Shaping a nanobody against a DUF5130 protein

The target is a DUF5130 domain-containing protein from Actinomycetota, and the sequence shown may be just one domain of it.

Target sequence: MPSGDFFTTDEQNQIAKSIAAAEASSDLNFSLYVGELEEGRKDAIKLHKRLENSSATVLVCVDLQNHAIEIVTGSYASSTVDNQACRLAAVSMANAFAINDFVGGFNQAFSVLGAHAYRPKSMTDV

Starting nanobody: QVQLQESGGGLVQAGGSLRLSCAASGSSIRGYVAGWYRQAPGKQREFVAISAGLLLNYAGSVKGRFTISRDNAKNTVYLQMNSLEPEDTAVYYCNVMKGLEDYWGQGTQVTVSA

Predicted starting complex, target first:
Amino acid sequence: MPSGDFFTTDEQNQIAKSIAAAEASSDLNFSLYVGELEEGRKDAIKLHKRLENSSATVLVCVDLQNHAIEIVTGSYASSTVDNQACRLAAVSMANAFAINDFVGGFNQAFSVLGAHAYRPKSMTDV
Amino acid sequence: QVQLQESGGGLVQAGGSLRLSCAASGSSIRGYVAGWYRQAPGKQREFVAISAGLLLNYAGSVKGRFTISRDNAKNTVYLQMNSLEPEDTAVYYCNVMKGLEDYWGQGTQVTVSA
């Protein structure tokens, strides 16, 4: 298993449920990369550009070895998931990672990001 | 430096399956982004699939039919291709992103006959 080798099947399922919940309450896609970010944010941006539907995608990138967290939002996604939302999610992950609560950190990050992306289905676009 | 060698291509009838392999050498690909791309004659290379830890991302044209996976013990990336169509005919390339560097294999030919 690549970077996901650090997580049991149950942990992976918990993270996937958090991602699905954020997507279900919004019109955005959320993705998680856990792996190497040798050039930091530049790597995260490069990966984000390769994703299907990148403009509506929020990509969370975490390099556990180098203690790096990068959150990249596409042009459409950034209208609701702004820099403050990304900072809150990143701080929450950093605090959880400091006590080795990786799954908790990811769950909380997607909860924060999803709350900012929330779009009730009855809401009229203006 | 990472060196990549694809294998497993060939001729298959529509509806058939193939499994491509990409053996990496020179350094471990664990923790890096790996992917598959393809190029049909006269066309630009196009994205097929990316595997990056828990992240799996597929082109719309192959989603549900192709599955990317990897085996860290063998330092190898796979592409399982099911329900193949003639439009899948292309040279398939393995890619590894290590930082800002891209490493590419030589490619393996996949031909899907009607």
């Amino acid at each position: 298993m690549p970077s996901g080798d650090f997580f049991t099947t149950d942990e992976q399922n918990q993270i996937a449920k958090s991602i699905a919940a954020a997507e279900a309450s919004s019109d955005l896609n959320f993705s998680l990369y856990v792996g190497e970010l040798e050039e930091g944010r530049k790597d995260a941006i490069k990966l984000h550009k390769r994703l299907e539907n990148s403009s509506a995608t929020v990509l969370v990138c975490v390099d556990l070895q180098n203690h790096a967290i990068e959150i990249v939002t596409g042009s459409y996604a950034s209208s609701t998931v702004d820099n403050q939302a990304c900072r809150l999610a990143a701080v929450s992950m950093a605090n959880a990672f400091a006590i080795n609560d990786f799954v908790g950190g990811f769950n909380q990050a997607f909860s924060v990001l999803g709350a900012h992306a929330y779009r009730p289905k009855s809401m009229t676009d203006v | 430096q990472v060196q990549l060698q694809e294998s497993g291509g060939g001729l298959v009838q529509a509806g058939g399956s193939l499994r491509l392999s990409c053996a990496a050498s020179g350094s471990s690909i664990r923790g890096y982004v790996a992917g598959w791309y393809r190029q049909a004659p006269g066309k630009q290379r196009e994205f097929v699939a990316i595997s990056a830890g828990l992240l799996l991302n597929y082109a719309g044209s192959v989603k549900g039919r192709f599955t990317i996976s990897r085996d860290n013990a063998k330092n190898t990336v796979y592409l399982q291709m099911n329900s193949l169509e003639p439009e899948d005919t292309a040279v398939y390339y393995c890619n590894v992103m290590k930082g800002l560097e891209d490493y590419w294999g030589q490619g393996t030919q996949v031909t899907v006959s009607a």

The site on the target spans a strand from Ser31 to Val34, an acidic loop bearing Glu36, Glu38 and Glu39, and a helix presenting Lys42, Lys46, Leu47 and Arg50. Phe7, Gln12 and Ile15 lie to one side.

All structures and binding effects here are computed, not measured in a laboratory. Each design mutates the template, the best nanobody so far, and is compared with it. Residues are numbered sequentially along each chain, not by an antibody scheme.

1. What does Tyr32Asn do in CDR1, where the tyrosine rests against target Glu36 and Glu38 and hydrogen-bonds to Glu38? The design comes out far behind in the prediction, with no reliable binding pose. Asparagine can also form hydrogen bonds, but probably lacks the reach and broad face this loop needs.

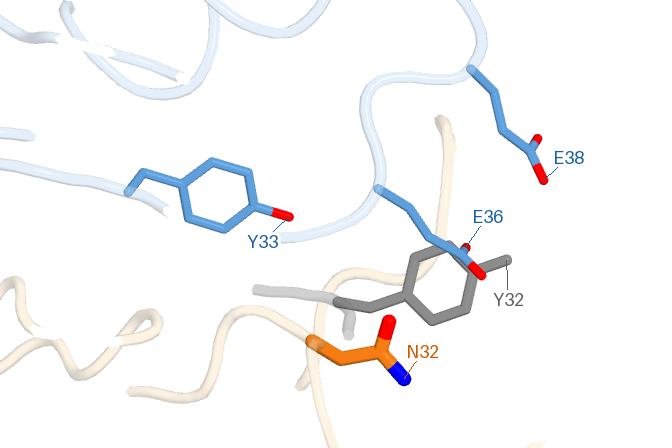
Tyr32Asn near target Glu36 and Glu38, with the old side chain gray, the new one orange and target residues blue. Dashes in these pictures mark polar contacts in a single prediction; the description keeps to bonds found in a majority of the models.

2. In CDR2, Leu55 lies against target Ser31, Leu32 and Leu51, so how does Leu55Val fare? It is far inferior by the score, and the complex cannot be modelled with confidence. Valine is shorter and branches next to the backbone, which may leave this hydrophobic patch poorly filled.

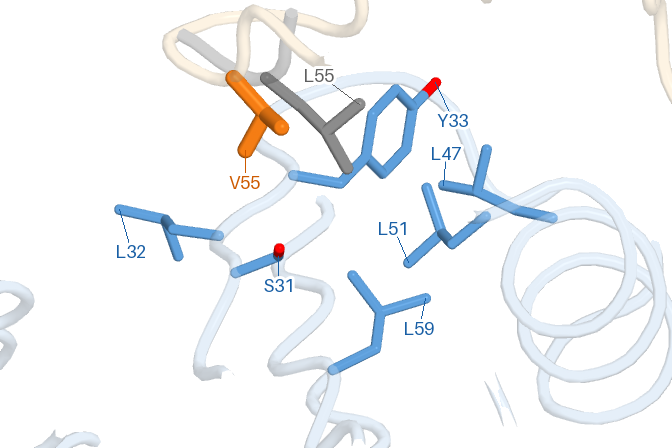
Leu55Val beside target Ser31, Leu32 and Leu51.

3. What follows from Val33Gly, which removes a CDR1 side chain touching target Tyr33 and Leu47? The prediction puts it far behind and settles on no convincing pose. Glycine likely leaves a hydrophobic gap and loosens the loop.

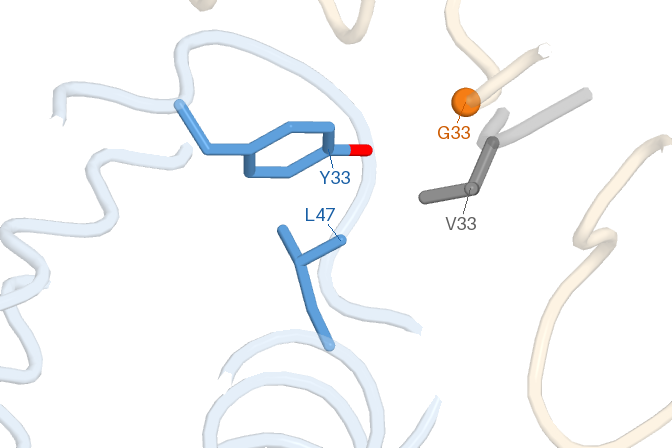
Val33Gly with target Tyr33 and Leu47.

4. Glu101 in CDR3 only grazes target Lys46; does reversing its charge with Glu101Arg matter? The design comes out ahead in the prediction and becomes the template. Arginine also just grazes Lys46, while binder Tyr32 gains a hydrogen bond to target Glu36. Positive charge may suit the nearby acidic loop, though direct contacts do not show why.

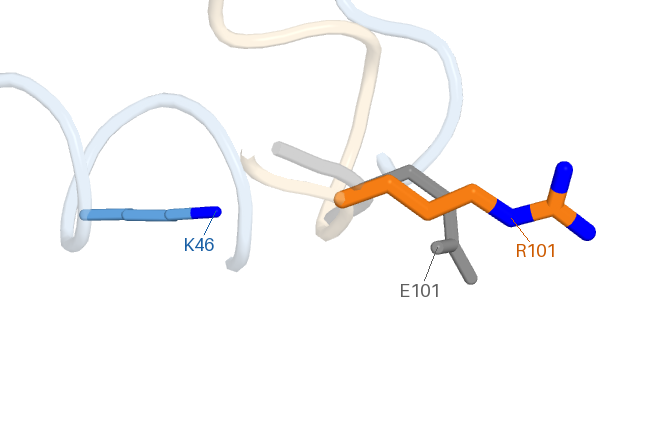
Glu101Arg near target Lys46.

5. How does Val33Phe, a larger side chain, compare with the valine against target Tyr33 and Leu47? By the score it is far inferior, and no trustworthy pose emerges. Since glycine also fares poorly, the space seems sized for a small hydrophobic group.

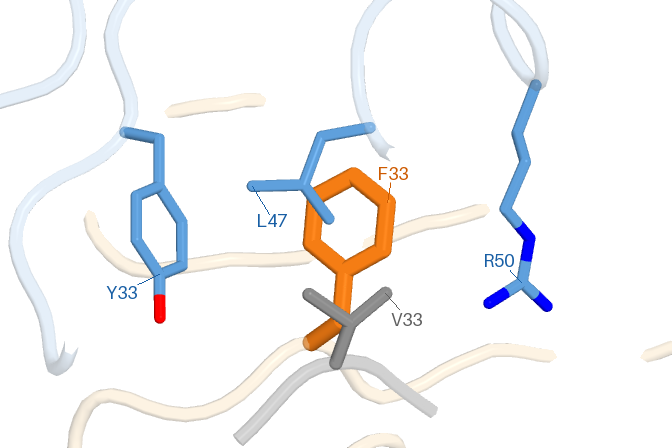
Val33Phe among target Tyr33, Leu47 and Arg50.

6. What happens with Met97Ile in CDR3, where methionine lies along target Lys46, Leu47 and Arg50? This design falls far behind in the prediction, its placement uncertain. A flexible, unbranched chain can probably follow the helix surface in a way that stiffer isoleucine cannot.

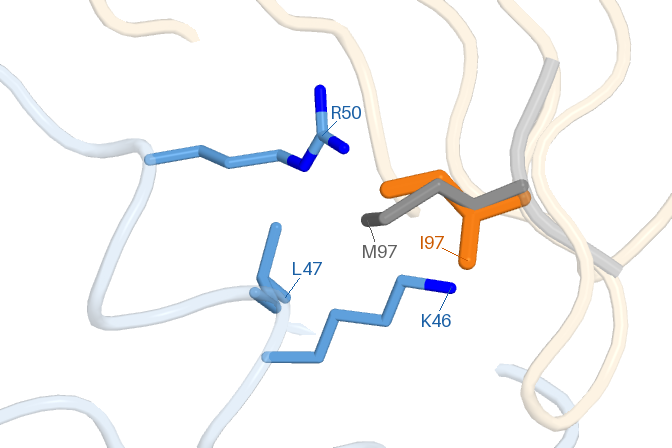
Met97Ile beside target Lys46, Leu47 and Arg50.

7. Leu100 in CDR3 contacts target Glu39 and Lys42 and makes a backbone hydrogen bond with Lys46, so what does Leu100Phe bring? The result is far inferior by the score, without a dependable pose. The rigid ring may be too bulky where the target's loop meets its helix.

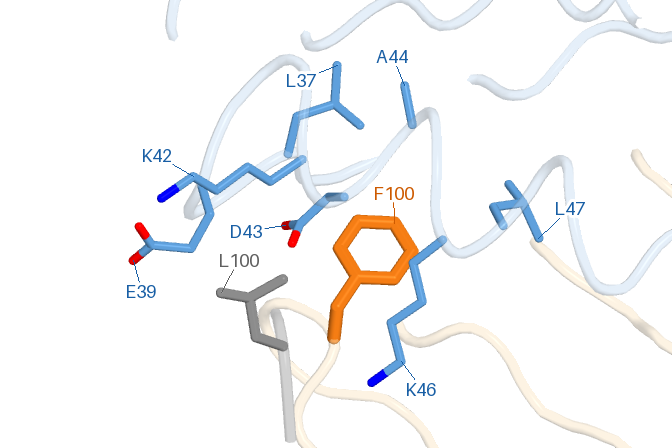
Leu100Phe, laid onto the template's pose, near target Glu39, Lys42 and Lys46.

8. With the arginine only brushing target Lys46, what is the effect of Arg101Val? The design lands far behind in the prediction. Valine brushes Lys46 too, but binder Tyr32 loses its hydrogen bond to target Glu36, and binder Leu54 and Leu55 lose contact with target Phe7 and Leu32, respectively. The influence of this position appears indirect, perhaps through charge or loop shape.

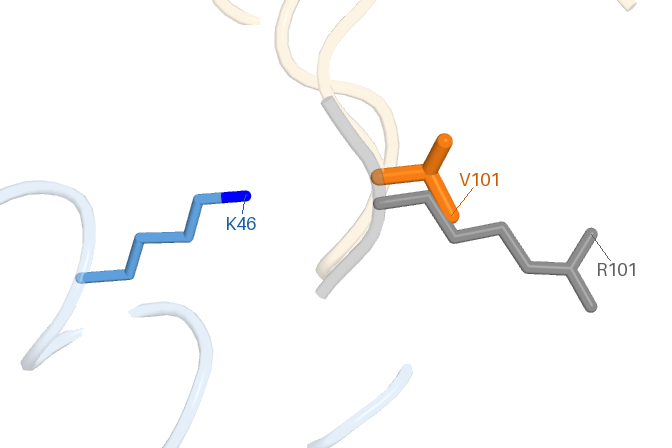
Arg101Val near target Lys46.

9. How does Leu100Ile affect the leucine's hold on target Glu39, Lys42 and Lys46? The design is about level by the score, so the template stays. Isoleucine merely skims Lys46, and CDR1 loses contacts with target Tyr33 and Glu36. Meanwhile binder Lys98 forms a salt bridge with target Glu36 and binder Phe47 meets target Glu52. These gains may offset the losses, a trade apparently unavailable to the bulkier phenylalanine.

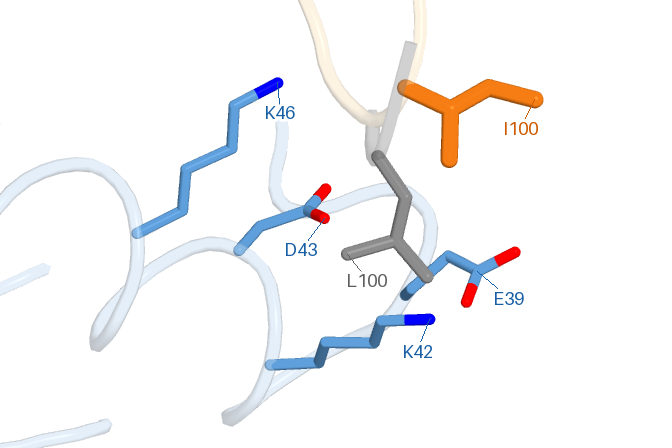
Leu100Ile with target Glu39, Lys42 and Lys46.

10. In this template Leu55 touches target Ser31, Leu32, Leu47 and Leu51; what does its isomer do in Leu55Ile? It comes out behind in the prediction. Isoleucine keeps Ser31 and Leu32 and adds target Tyr33, but loses Leu47 and Leu51. Leucine's more distant branch point seems to let it bridge strand and helix, which would also account for valine's result.

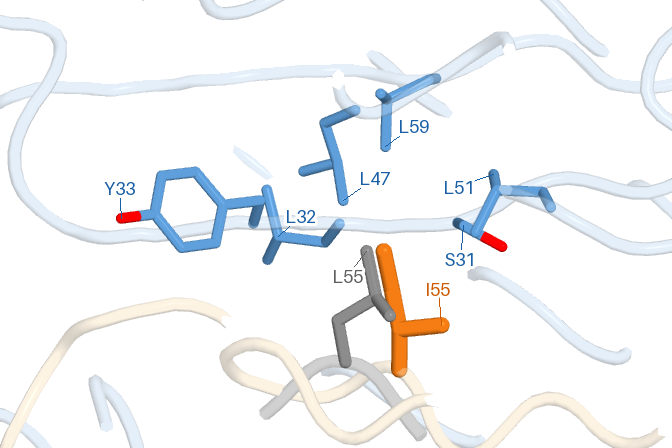
Leu55Ile among target Ser31, Leu32, Tyr33, Leu47 and Leu51.

11. What comes of Gly53Ser in CDR2, where the glycine hardly reaches target Ser3 and Gly4? The prediction is essentially unchanged, and the mutation is not kept. Serine contacts target Phe6 and Val34, while binder Leu55 lets go of target Leu32, so gain and loss may cancel.

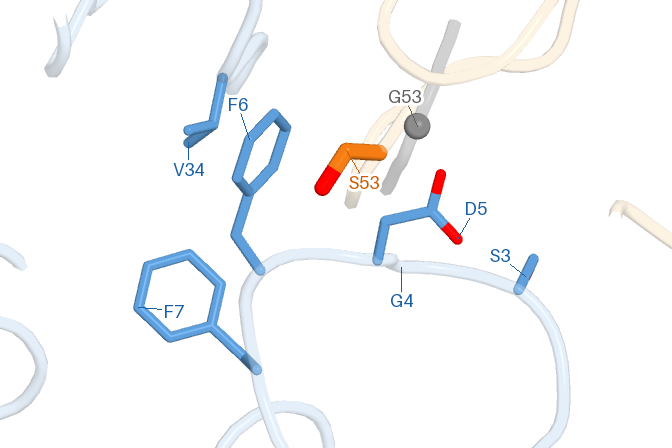
Gly53Ser near target Ser3, Gly4, Phe6 and Val34.

12. How does Leu55Arg play out where leucine meets target Ser31, Leu32, Leu47 and Leu51? It proves far inferior by the score and yields no credible pose. A long, charged side chain is probably costly to bury on this largely nonpolar patch.

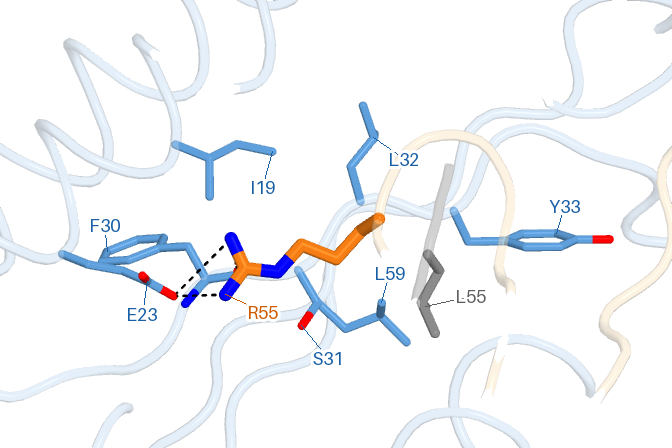
Leu55Arg near target Ser31, Leu32 and Tyr33.

13. Leu54 in CDR2 nestles against target Phe7, Gln12 and Ile15, so what does the polar swap Leu54Gln do? The design comes out behind in the prediction. Glutamine touches and hydrogen-bonds to Gln12 but gives up Phe7 and Ile15. Binder Tyr32 also loses its bond to target Glu36, and binder Leu55 its contact with target Leu32. The new hydrogen bond apparently does not repay the lost hydrophobic packing.

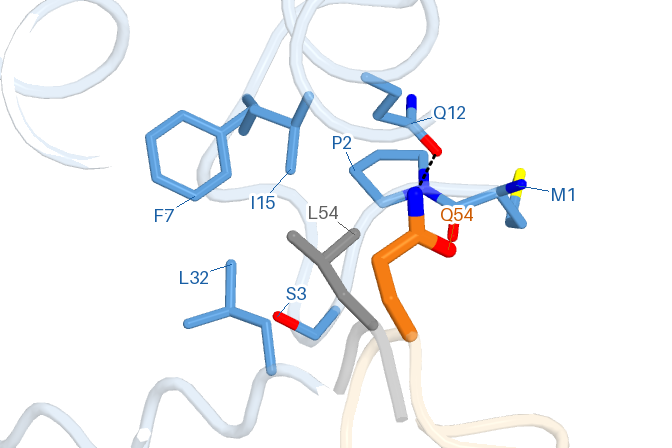
Leu54Gln with target Phe7, Gln12 and Ile15.

14. What does Ala59Phe change at a CDR2 position that scarcely touches target Glu52? By the score, the design is far inferior. The ring makes no more contact than alanine did, and binder Leu55 slips off target Leu32. The contacts do not explain so large a drop.

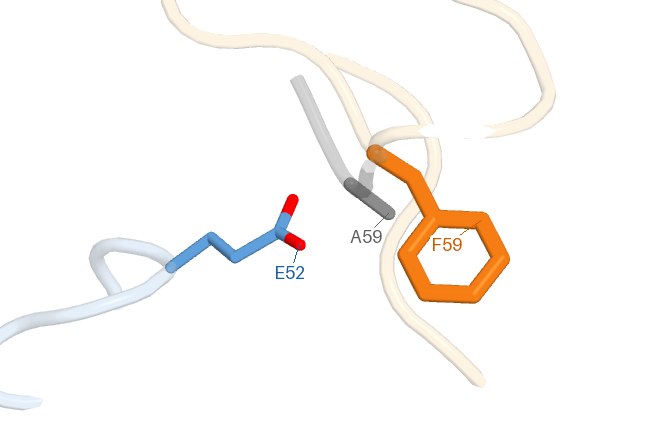
Ala59Phe near target Glu52.

15. Gly31 in CDR1 makes a backbone hydrogen bond with target Tyr33; how does Gly31Asn compare? It comes out ahead in the prediction and is the new template. In place of that bond, asparagine rests on target Met1 and hydrogen-bonds to its backbone. Binder Lys98 gains a salt bridge with target Glu36 as binder Tyr32 releases that residue. The new polar contacts may outweigh those lost.

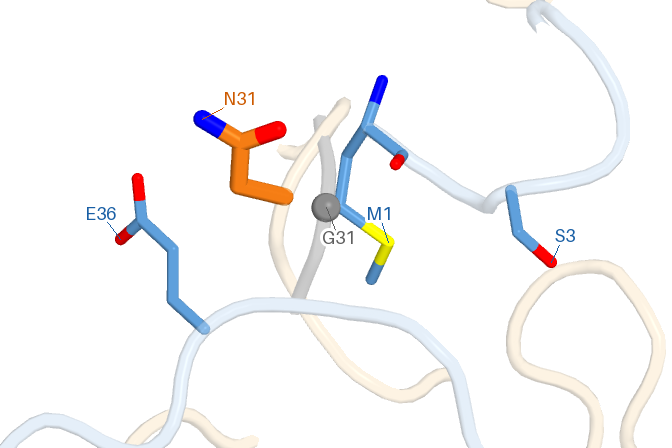
Gly31Asn with target Met1, Ser3 and Glu36.

16. What results from Tyr58Arg in CDR2, where tyrosine has only a glancing contact with target Glu52? The design ends up far behind in the prediction. The nanobody shifts, with arginine touching target Ala20 and forming a salt bridge with target Glu23. Binder Leu55 loses target Leu47, and binder Asn57 loses target Leu51 and Glu52. The salt bridge seems to come at the expense of the established fit.

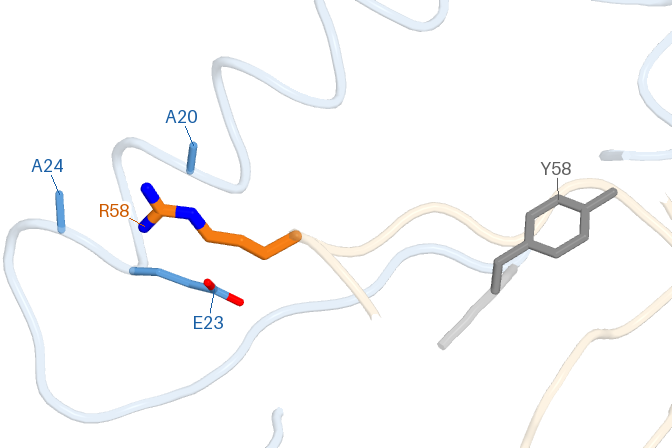
Tyr58Arg near target Ala20 and Glu23, with the old binder laid onto the new pose.

17. Ala52 in CDR2 presses on target Tyr33, so what does removing its methyl group with Ala52Gly do? The design is superior by the score and takes over as the template. Glycine only lightly touches the target strand, but binder Asn31 now makes backbone hydrogen bonds with target Tyr33 and Glu36 and rests on Glu36. Salt bridges from binder Lys98 to target Glu36 and binder Arg101 to target Glu38 disappear, as does the packing of binder Asn57 on target Glu52. The extra room or flexibility may let the loops settle closer to the strand.

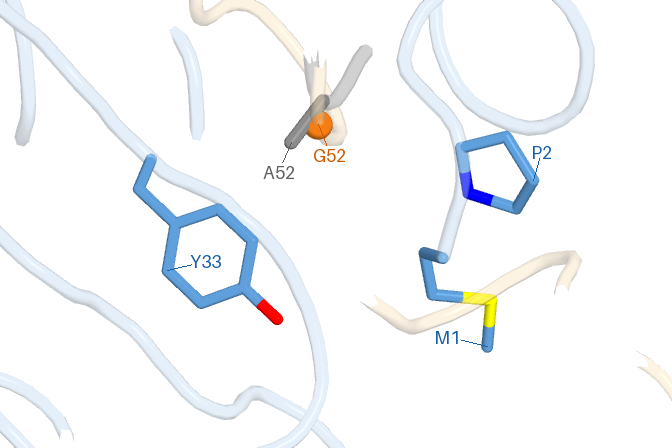
Ala52Gly near target Tyr33.

18. Ile50 in CDR2 now barely reaches target Leu47 and Leu51; what does Ile50Trp make of that space? It is far inferior by the score, with no well-defined pose. Light contact need not mean spare room, and tryptophan probably crowds the helix.

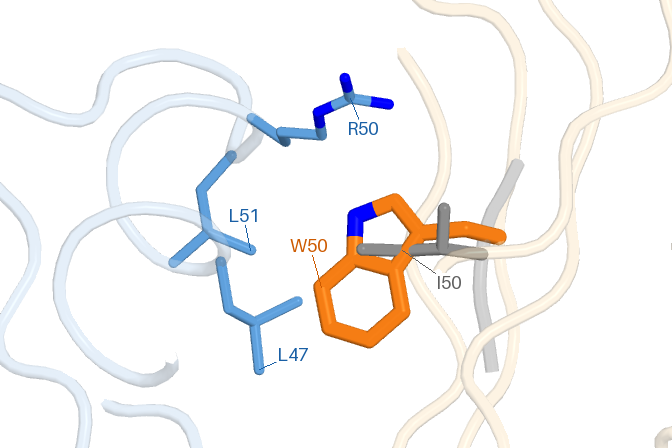
Ile50Trp beside target Leu47, Arg50 and Leu51.

The best design overall carries Gly31Asn + Ala52Gly + Glu101Arg. It comes out far ahead of the start in the prediction, with a confidently modelled interface.

Final nanobody: QVQLQESGGGLVQAGGSLRLSCAASGSSIRNYVAGWYRQAPGKQREFVAISGGLLLNYAGSVKGRFTISRDNAKNTVYLQMNSLEPEDTAVYYCNVMKGLRDYWGQGTQVTVSA

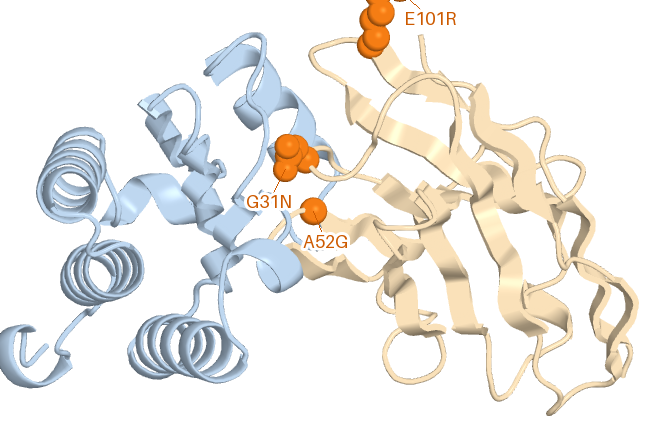
The final complex, with the target pale blue, the binder pale orange and side chains that differ from the start as orange spheres.

Against this target, the predictions favor closely fitted hydrophobic side chains. The binder does best with Leu54 on target Phe7 and Ile15, Leu55 between the strand and helix, compact Val33 on target Tyr33 and Leu47, and flexible Met97 along the helix. Binder position 100 accepts leucine or isoleucine.

Around that core, they favor binder Tyr32 against the acidic loop, Asn31 bonding along the target's backbone, glycine at 52 and arginine at 101. The final model also pairs binder Arg30 with target Asp5, binder Asp102 with target Lys46 and Arg50, and binder Tyr37 and Asn95 with target Arg50, though none of these binder residues is varied.

The predictions weigh against large rings at binder positions 33, 50, 59 and 100, shrinking 32 or 33, and side chains branched next to the backbone at 55, 97 or 101. They also disfavor polar or charged replacements for Leu54 and Leu55, and an arginine at 58, whose new salt bridge comes with a shifted pose.